Interviewer: What is the target, and where does the binder sit?

Designer: It is guanosine-3',5'-bis(diphosphate) 3'-pyrophosphohydrolase from Undibacterium, or possibly one domain of it. The binder, a nanobody, sits on a patch of helices and loops where acidic side chains mix with arginines, tyrosines and glycines. All structures and binding changes here come from computer prediction rather than laboratory measurement.

Interviewer: The target sequence is: MSTLEKALATASQAHAGRIGEDGEAEVLHPIRVMLRLSDDEERQTALLHDTIEDGGMTAIELRAAGFSERIIEAVETLTGRPNETYDDYIRRVLLVPLAARVKRADVEEHASVVAQMPVNAEQQERMGNYERARIALSQA

The starting nanobody is: QVQLVESGGGLVRTGGSLRLSCAASGSIFSISKVKWYRQAPGLQREWIATIYRSGRTDYASSVEGRFTGSRENEETVYLYLNNLEPEDTAVYYCEVILFHGELSYWGQGTQVTVSS

Modelled complex:
């Protein structure tokens, strides 16, 4: 059985040495997402949710670290796929309840950071993505 | 707006090598994941490599051991193509994926032709 501490250690290693878009350590993003949740399985998933996307970890590595198949499935679901628009990604995430609950928290965290950035075309596109995602994820 | 330019393609003989580059404006590679694809005539686009923000790189089995991806700097990512074979002939594309898949951009592609 995996622990919150194991997920935190795994995320710390996977994100080590990188700086996020807000100028803070990259690992702080999954930590802030985790802090928006209270369920243990959701918190572990939130800590891990970008370990494949950003860290290049594999499901095999996550399984070897002791994470459950439910958590691994959710992390894989939360990882982007080739030729997938953001809206298609959100629709796919909605099919896996654990992933959807974590993505809801993730969207809120991203939106809070991006809303404070200089307004330009990219910032506006991202805020639009978050608004559509927030609506879709609230229906789950 | 992000603009991507692939370059480095050309005509090469079997067993030869090329270095493809994917260059972007605005120093976005430090915050992005980069994927390489190729598309041969009449076929669907095939994923061939992913260069993660961590620096880890994954390859399709068809190119593993022959192709190497790397980050050069904040503006350029390379794909080194070694031991090329005629079946590697294709248009090669890079995709820059920003902000965990929220935005992605594609280049126009660069042609690689491998003669026997």
């Amino acid at each position: 059985m995996s622990t919150l501490e194991k997920a935190l250690a795994t995320a710390s290693q996977a994100h080590a040495g990188r700086i996020g878009e807000d100028g803070e350590a990259e690992v702080l993003h999954p930590i802030r997402v985790m802090l928006r949740l209270s369920d243990d399985e959701e918190r572990q998933t939130a800590l891990l949710h970008d370990t494949i996307e950003d860290g290049g970890m594999t499901a095999i590595e996550l399984r070897a670290a002791g994470f459950s198949e439910r958590i691994i499935e959710a992390v894989e679901t939360l990882t982007g796929r080739p030729n997938e628009t953001y809206d298609d990604y959100i629709r796919r995430v909605l099919l896996v309840p654990l992933a959807a609950r974590v993505k809801r928290a993730d969207v809120e965290e991203h939106a809070s950071v991006v809303a404070q950035m200089p307004v330009n075309a990219e910032q506006q596109e991202r805020m639009g993505n978050y608004e559509r995602a927030r609506i879709a994820l609230s229906q789950a | 707006q992000v603009q991507l330019v692939e370059s480095g393609g050309g005509l090469v003989r079997t067993g030869g090598s090329l270095r493809l580059s994917c260059a972007a404006s605005g120093s976005i590679f430090s915050i992005s994941k980069v994927k390489w694809y190729r598309q041969a005539p009449g076929l669907q686009r095939e994923w061939i490599a992913t260069i993660y923000r961590s620096g880890r790189t994954d390859y399709a089995s068809s190119v593993e051991g022959r192709f190497t991806g790397s980050r050069e700097n904040e503006e350029t990512v390379y794909l080194y193509l070694n031991n090329l074979e005629p079946e590697d002939t294709a248009v090669y594309y890079c995709e820059v994926i920003l902000f965990h898949g929220e935005l992605s951009y594609w280049g126009q592609g660069t042609q690689v032709t491998v003669s026997s």

With each chain numbered sequentially, not by an antibody scheme, how do they meet?

Designer: In CDR1, binder K33 forms a salt bridge with target E53. CDR2 lies along target D54, G55 and G56, with binder R53 pairing with target E26 and D54. In CDR3, binder H100 hydrogen-bonds to target D50 and D54, while binder F99, E102 and L103 gather around target R126.

Interviewer: What does I28T do in CDR1?

Designer: Predicted binding is stronger, so this mutant becomes the incumbent, the design that further substitutions build on. Isoleucine has no steady partner, while the smaller, polar threonine grazes target E122. Elsewhere, binder E102 gains a hydrogen bond to target H110, and binder R53 loses its salt bridge to target D54. These contacts don't clearly explain the gain.

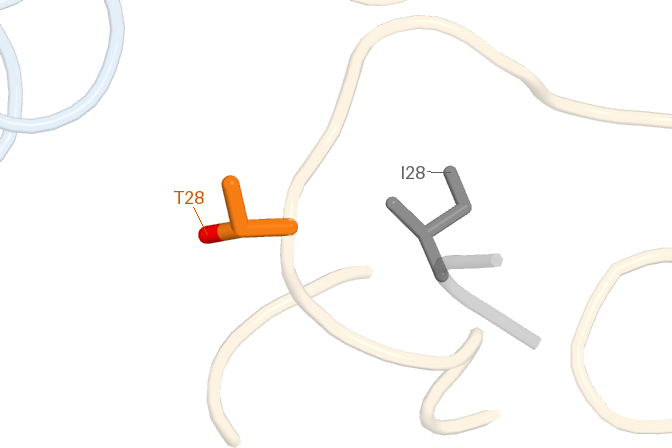
I28T, with the old binder overlaid on the new pose, the old side chain gray and the new orange; target residues, otherwise blue, are too distant to appear. In every panel, a dashed line is a polar contact in that particular model; only those that persist from model to model count as bonds in the text.

Interviewer: And Y52R+R56S in CDR2?

Designer: It comes out behind in the prediction. In the incumbent, both residues rest against target G56, and binder R56 also bonds to that glycine's backbone and pairs with target E61. The mutant cannot be placed reliably, so its contacts are unknown.

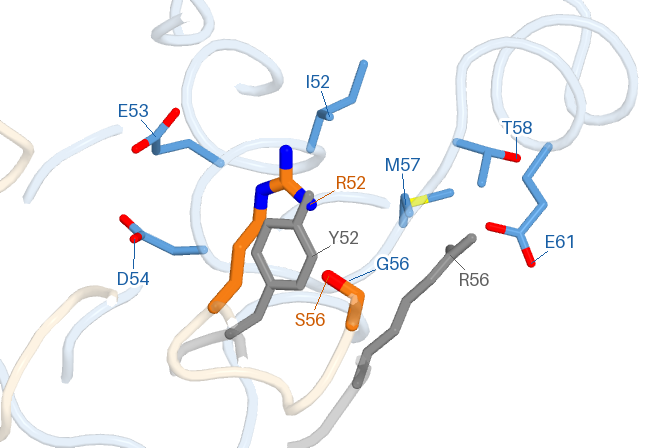
Y52R+R56S, with target I52, E53, G56 and E61.

Interviewer: What about S54W, in the same loop?

Designer: Computed binding goes down. Serine hydrogen-bonds with the backbone of target D54 and G55. Tryptophan instead lies against target E53, D54 and G56, and binder Y52 and R56 lose their hold on that glycine. The large ring probably crowds out its neighbours.

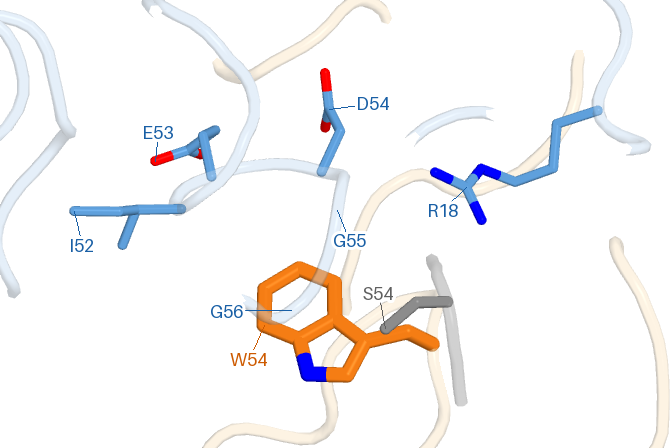
S54W, with target E53, D54, G55 and G56.

Interviewer: How does R56E+G101S fare, spanning CDR2 and CDR3?

Designer: Predicted binding is far weaker, with no trustworthy pose. Glutamate may be repelled by target E61, the arginine's former partner. But serine also adds a side chain where binder G101 skims target E53 and Y86, so either substitution could be responsible.

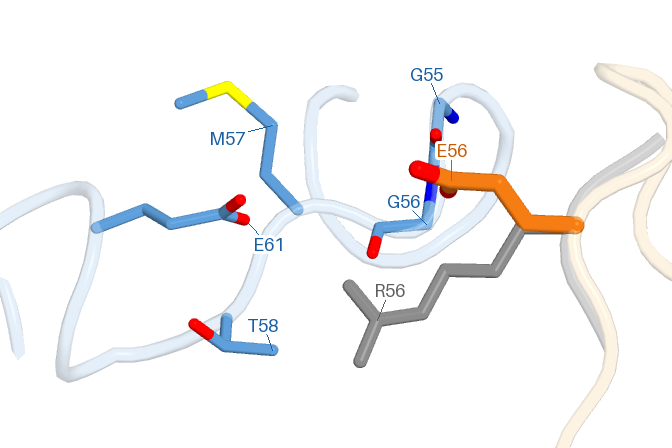
R56E overlaid on the earlier design's pose, with target G56, T58 and E61.

Interviewer: What happens with L98I+F99K in CDR3?

Designer: Computed binding goes up, and both substitutions join the incumbent. Binder F99 lies against target E122 and R126, whereas lysine reaches target H110 and forms salt bridges with target D50 and D54. Position 98 only brushes the target either way. Binder T28 gains hydrogen bonds to target E122, though binder H100 and E102 lose bonds. A positive charge plausibly suits this acidic spot, but neither substitution is tested alone.

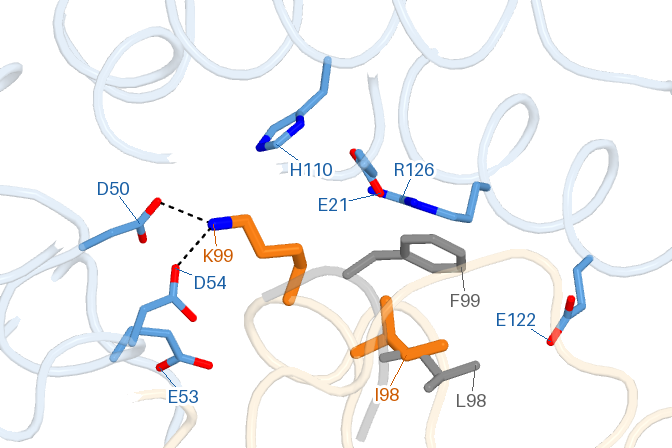
L98I+F99K, with target D50, D54, H110, E122 and R126.

Interviewer: And E102D, further along CDR3?

Designer: It is predicted to be deleterious. Aspartate keeps the salt bridge to target R126 and the hydrogen bond to target Y130, and adds a backbone bond to target N129. However, packing against Y130 goes, as does binder H100's bond to the backbone of target L78. In this setting, the shorter side chain may tug the loop out of place.

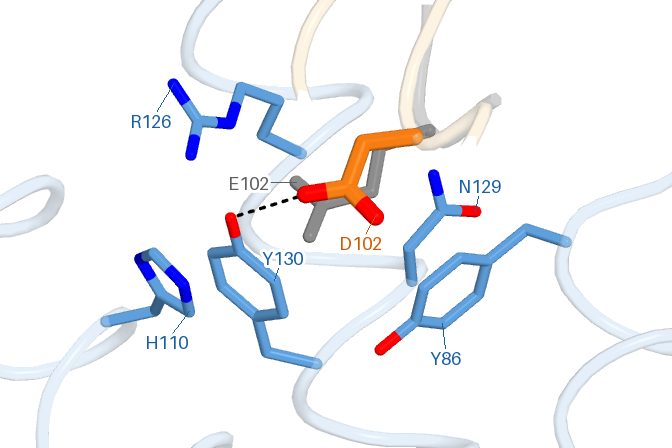
E102D, with target Y86, R126, N129 and Y130.

Interviewer: What about T28R+Y52I+E102D, across all three loops?

Designer: Computed binding falls steeply. The substitutions remove the threonine bonded to target E122, replace the ring on target G56 and shorten the acid facing target R126. No dependable pose emerges to show which matters most.

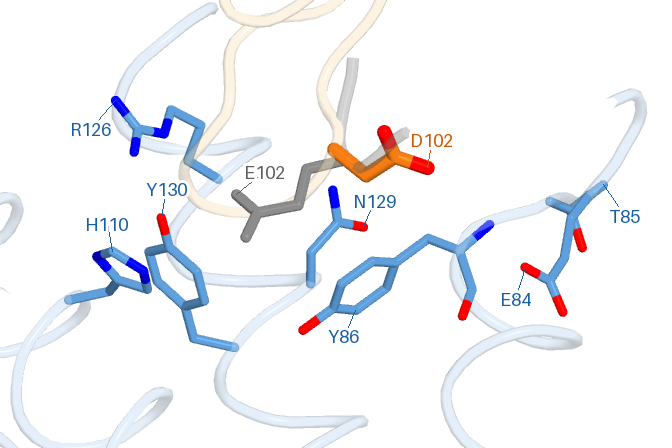
E102D in the triple mutant, with target Y86, H110, R126 and Y130.

Interviewer: What does Y52R do alone?

Designer: It is predicted to be neutral, and the incumbent stays. Arginine gives up tyrosine's packing against target G56 for glancing contact with target I52, E53 and T79. Some polar contacts disappear, including binder K99's salt bridge to target D50, at no evident cost.

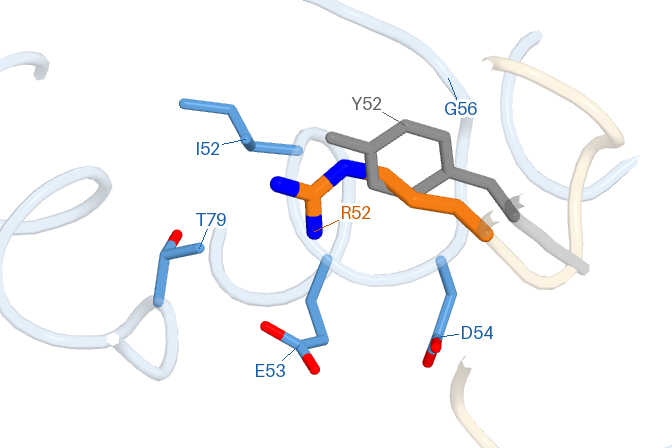
Y52R, with target I52, E53, G56 and T79.

Interviewer: And T28I+Y52R+R56S?

Designer: Predicted binding is weaker. Isoleucine loses threonine's hydrogen bonds to target E122, and serine loses arginine's links to target E61 and the G56 backbone. Binder R52 again only grazes the target. Since Y52R alone is neutral, the other losses are likelier causes, though they aren't separated.

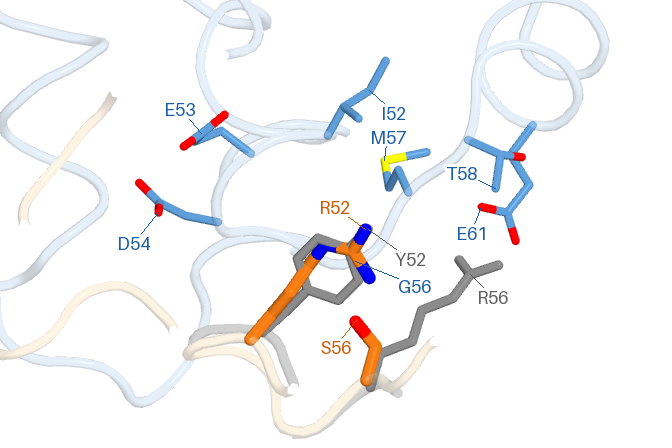
Y52R and R56S, with target I52, E53, G56 and E61.

Interviewer: How about Y52R+R56K?

Designer: Computed binding is about level, so neither is kept. Lysine preserves the packing and backbone bond at target G56, without the salt bridge to target E61, and binder R52 bonds to the backbone of target I52. This suggests that a long, positive side chain at position 56 matters more than that particular salt bridge.

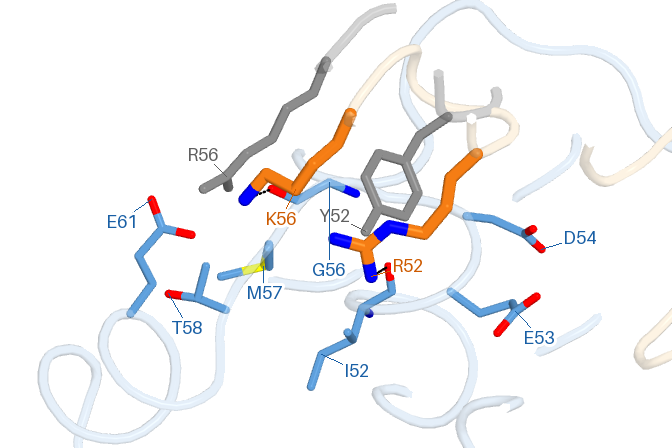
Y52R+R56K, with target I52, G56, T58 and E61.

Interviewer: What comes of S54A?

Designer: The prediction puts it roughly even with the incumbent, which stays. Alanine keeps the backbone bond to target D54 and still nestles against target G55, but lacks the hydroxyl to bond with it. Binder R56 trades target E61 for the backbone of target M57. The hydroxyl appears dispensable.

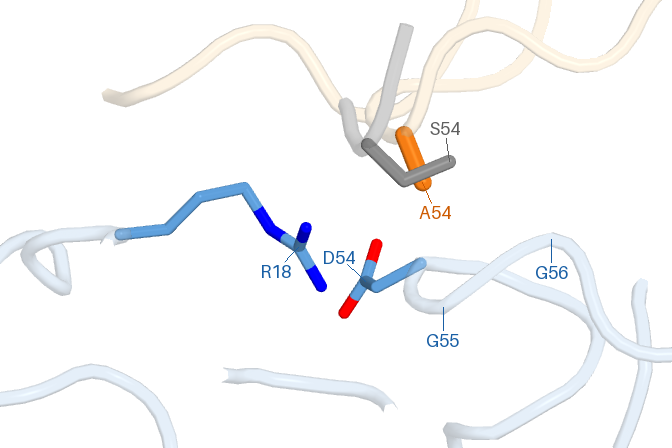
S54A, with target R18, D54, G55 and G56.

Interviewer: And Y52R+E102D together?

Designer: That mutant comes out far behind in the prediction. Binder R52 makes only faint contact, and binder D102 holds target R126 and Y130 but leaves target Y86. Binder R53 and S54 also lose contacts along target D54 and G55. Loosening two loops at once may cost more than either substitution alone suggests.

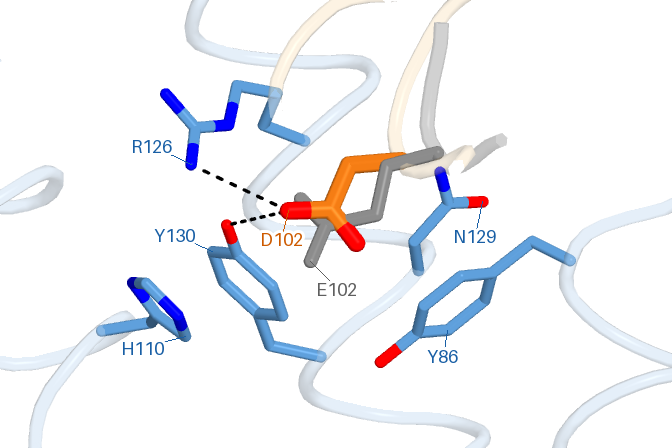
E102D in the double mutant, with target Y86, R126, N129 and Y130.

Interviewer: What does Y52G+R53E+S54Q do in CDR2?

Designer: It is predicted to diminish binding greatly. The incumbent's R53 pairs with target E26 and bonds to the backbone of target I19, despite the like charge of target R18 nearby. Reversing its charge could repel target E26 and D54, but both neighbours change too, and the mutant's placement is uncertain.

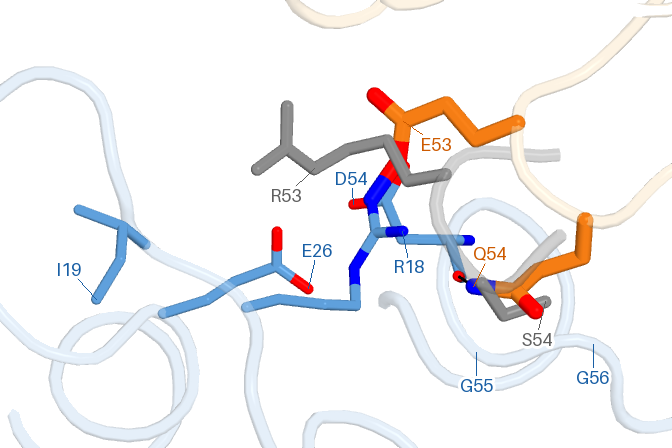
R53E and S54Q, with target R18, I19, E26 and D54.

Interviewer: And K33S+Y52R+E102D?

Designer: This one comes out ahead in the prediction, and all three substitutions enter the incumbent. Binder position 33 gives up its salt bridge to target E53, and binder R52 takes it over. Binder D102 rests against target Y86, while binder S54 loses its bonds. Binder K35 and framework W47 now meet target P82, and framework Y37 bonds to the backbone of target N83. Since Y52R+E102D fares so poorly, K33S makes the difference in this combination, perhaps by freeing target E53 for the arginine.

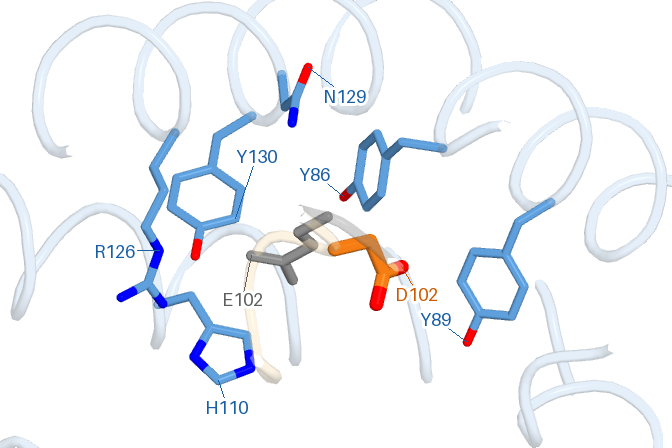
E102D within K33S+Y52R+E102D, with target Y86, Y89, R126 and Y130.

Interviewer: What about S54D+G101M?

Designer: Computed binding drops sharply, and the pose shifts. Aspartate loses serine's light contact with the target loop, methionine grazes target Y130 where glycine grazes Y86, and binder F29 comes away from target M117, E122 and Q123. Repulsion from target D54 or added bulk in CDR3 could each contribute.

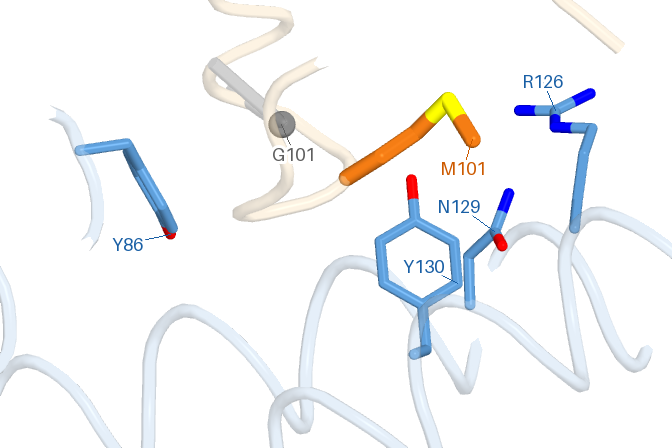
G101M, with target Y86, R126, N129 and Y130.

Interviewer: How does S54A+I97L fare?

Designer: It is predicted to boost binding greatly and becomes the incumbent. Alanine, like serine, only skims the loop around target G55, and position 97 in CDR3 has no steady target contact before or after. Binder K35 exchanges packing against target P82 for a bond to the backbone of target R81. These small changes don't explain so large a gain, and S54A's neutral result in an earlier background cannot settle the credit.

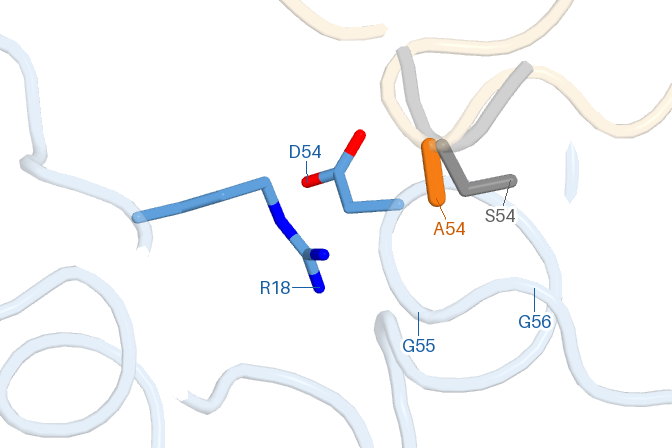
S54A within S54A+I97L, with target R18, D54, G55 and G56.

Interviewer: Which design is best overall?

Designer: The one carrying I28T+K33S+Y52R+S54A+I97L+L98I+F99K+E102D. Its interface is confidently modelled, and its predicted binding is far stronger than the starting nanobody's. Its sequence is: QVQLVESGGGLVRTGGSLRLSCAASGSTFSISSVKWYRQAPGLQREWIATIRRAGRTDYASSVEGRFTGSRENEETVYLYLNNLEPEDTAVYYCEVLIKHGDLSYWGQGTQVTVSS

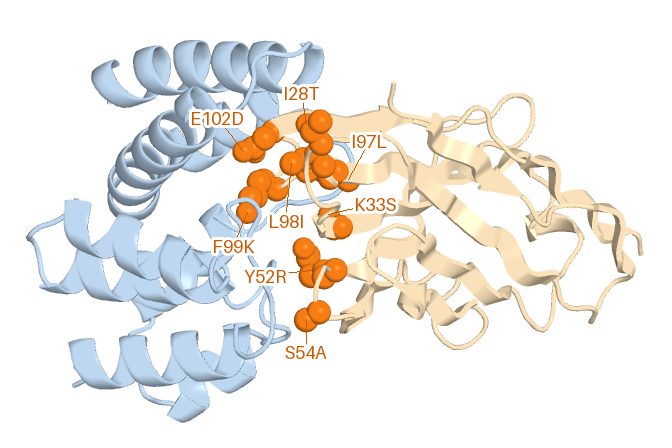
The final complex, with the target pale blue, the binder pale orange and side chains that differ from the start as orange spheres.

Interviewer: So what does this target want from a binder?

Designer: The predictions favor hydrogen-bond donors and positive charges facing its acids. In CDR1, that means small polar residues at 27 and 28 for target E122, with aromatic F29 packed alongside. In CDR2, they favor R53 for target E26, and R52 for target E53 when position 33 is serine. Position 54 suits a small, uncharged residue, and 56 a long, positive one lying along target G56.

In CDR3, the favored design has H100 bonded to target D50 and L78, and L103 against target E122, E125 and R126. Its K99 ends up packed against target E21 and H110, without the earlier salt bridges. An acid at 102 pairs with target R126, though aspartate comes out ahead only alongside K33S and Y52R. Binder K35, Y37 and W47 extend the interface over target R81 to N83.

The predictions argue against tryptophan at 54. Less certainly, because the evidence comes from combined substitutions, they also disfavor acids at 53, 54 or 56, serine at 56, and replacing the binder's T28 or G101.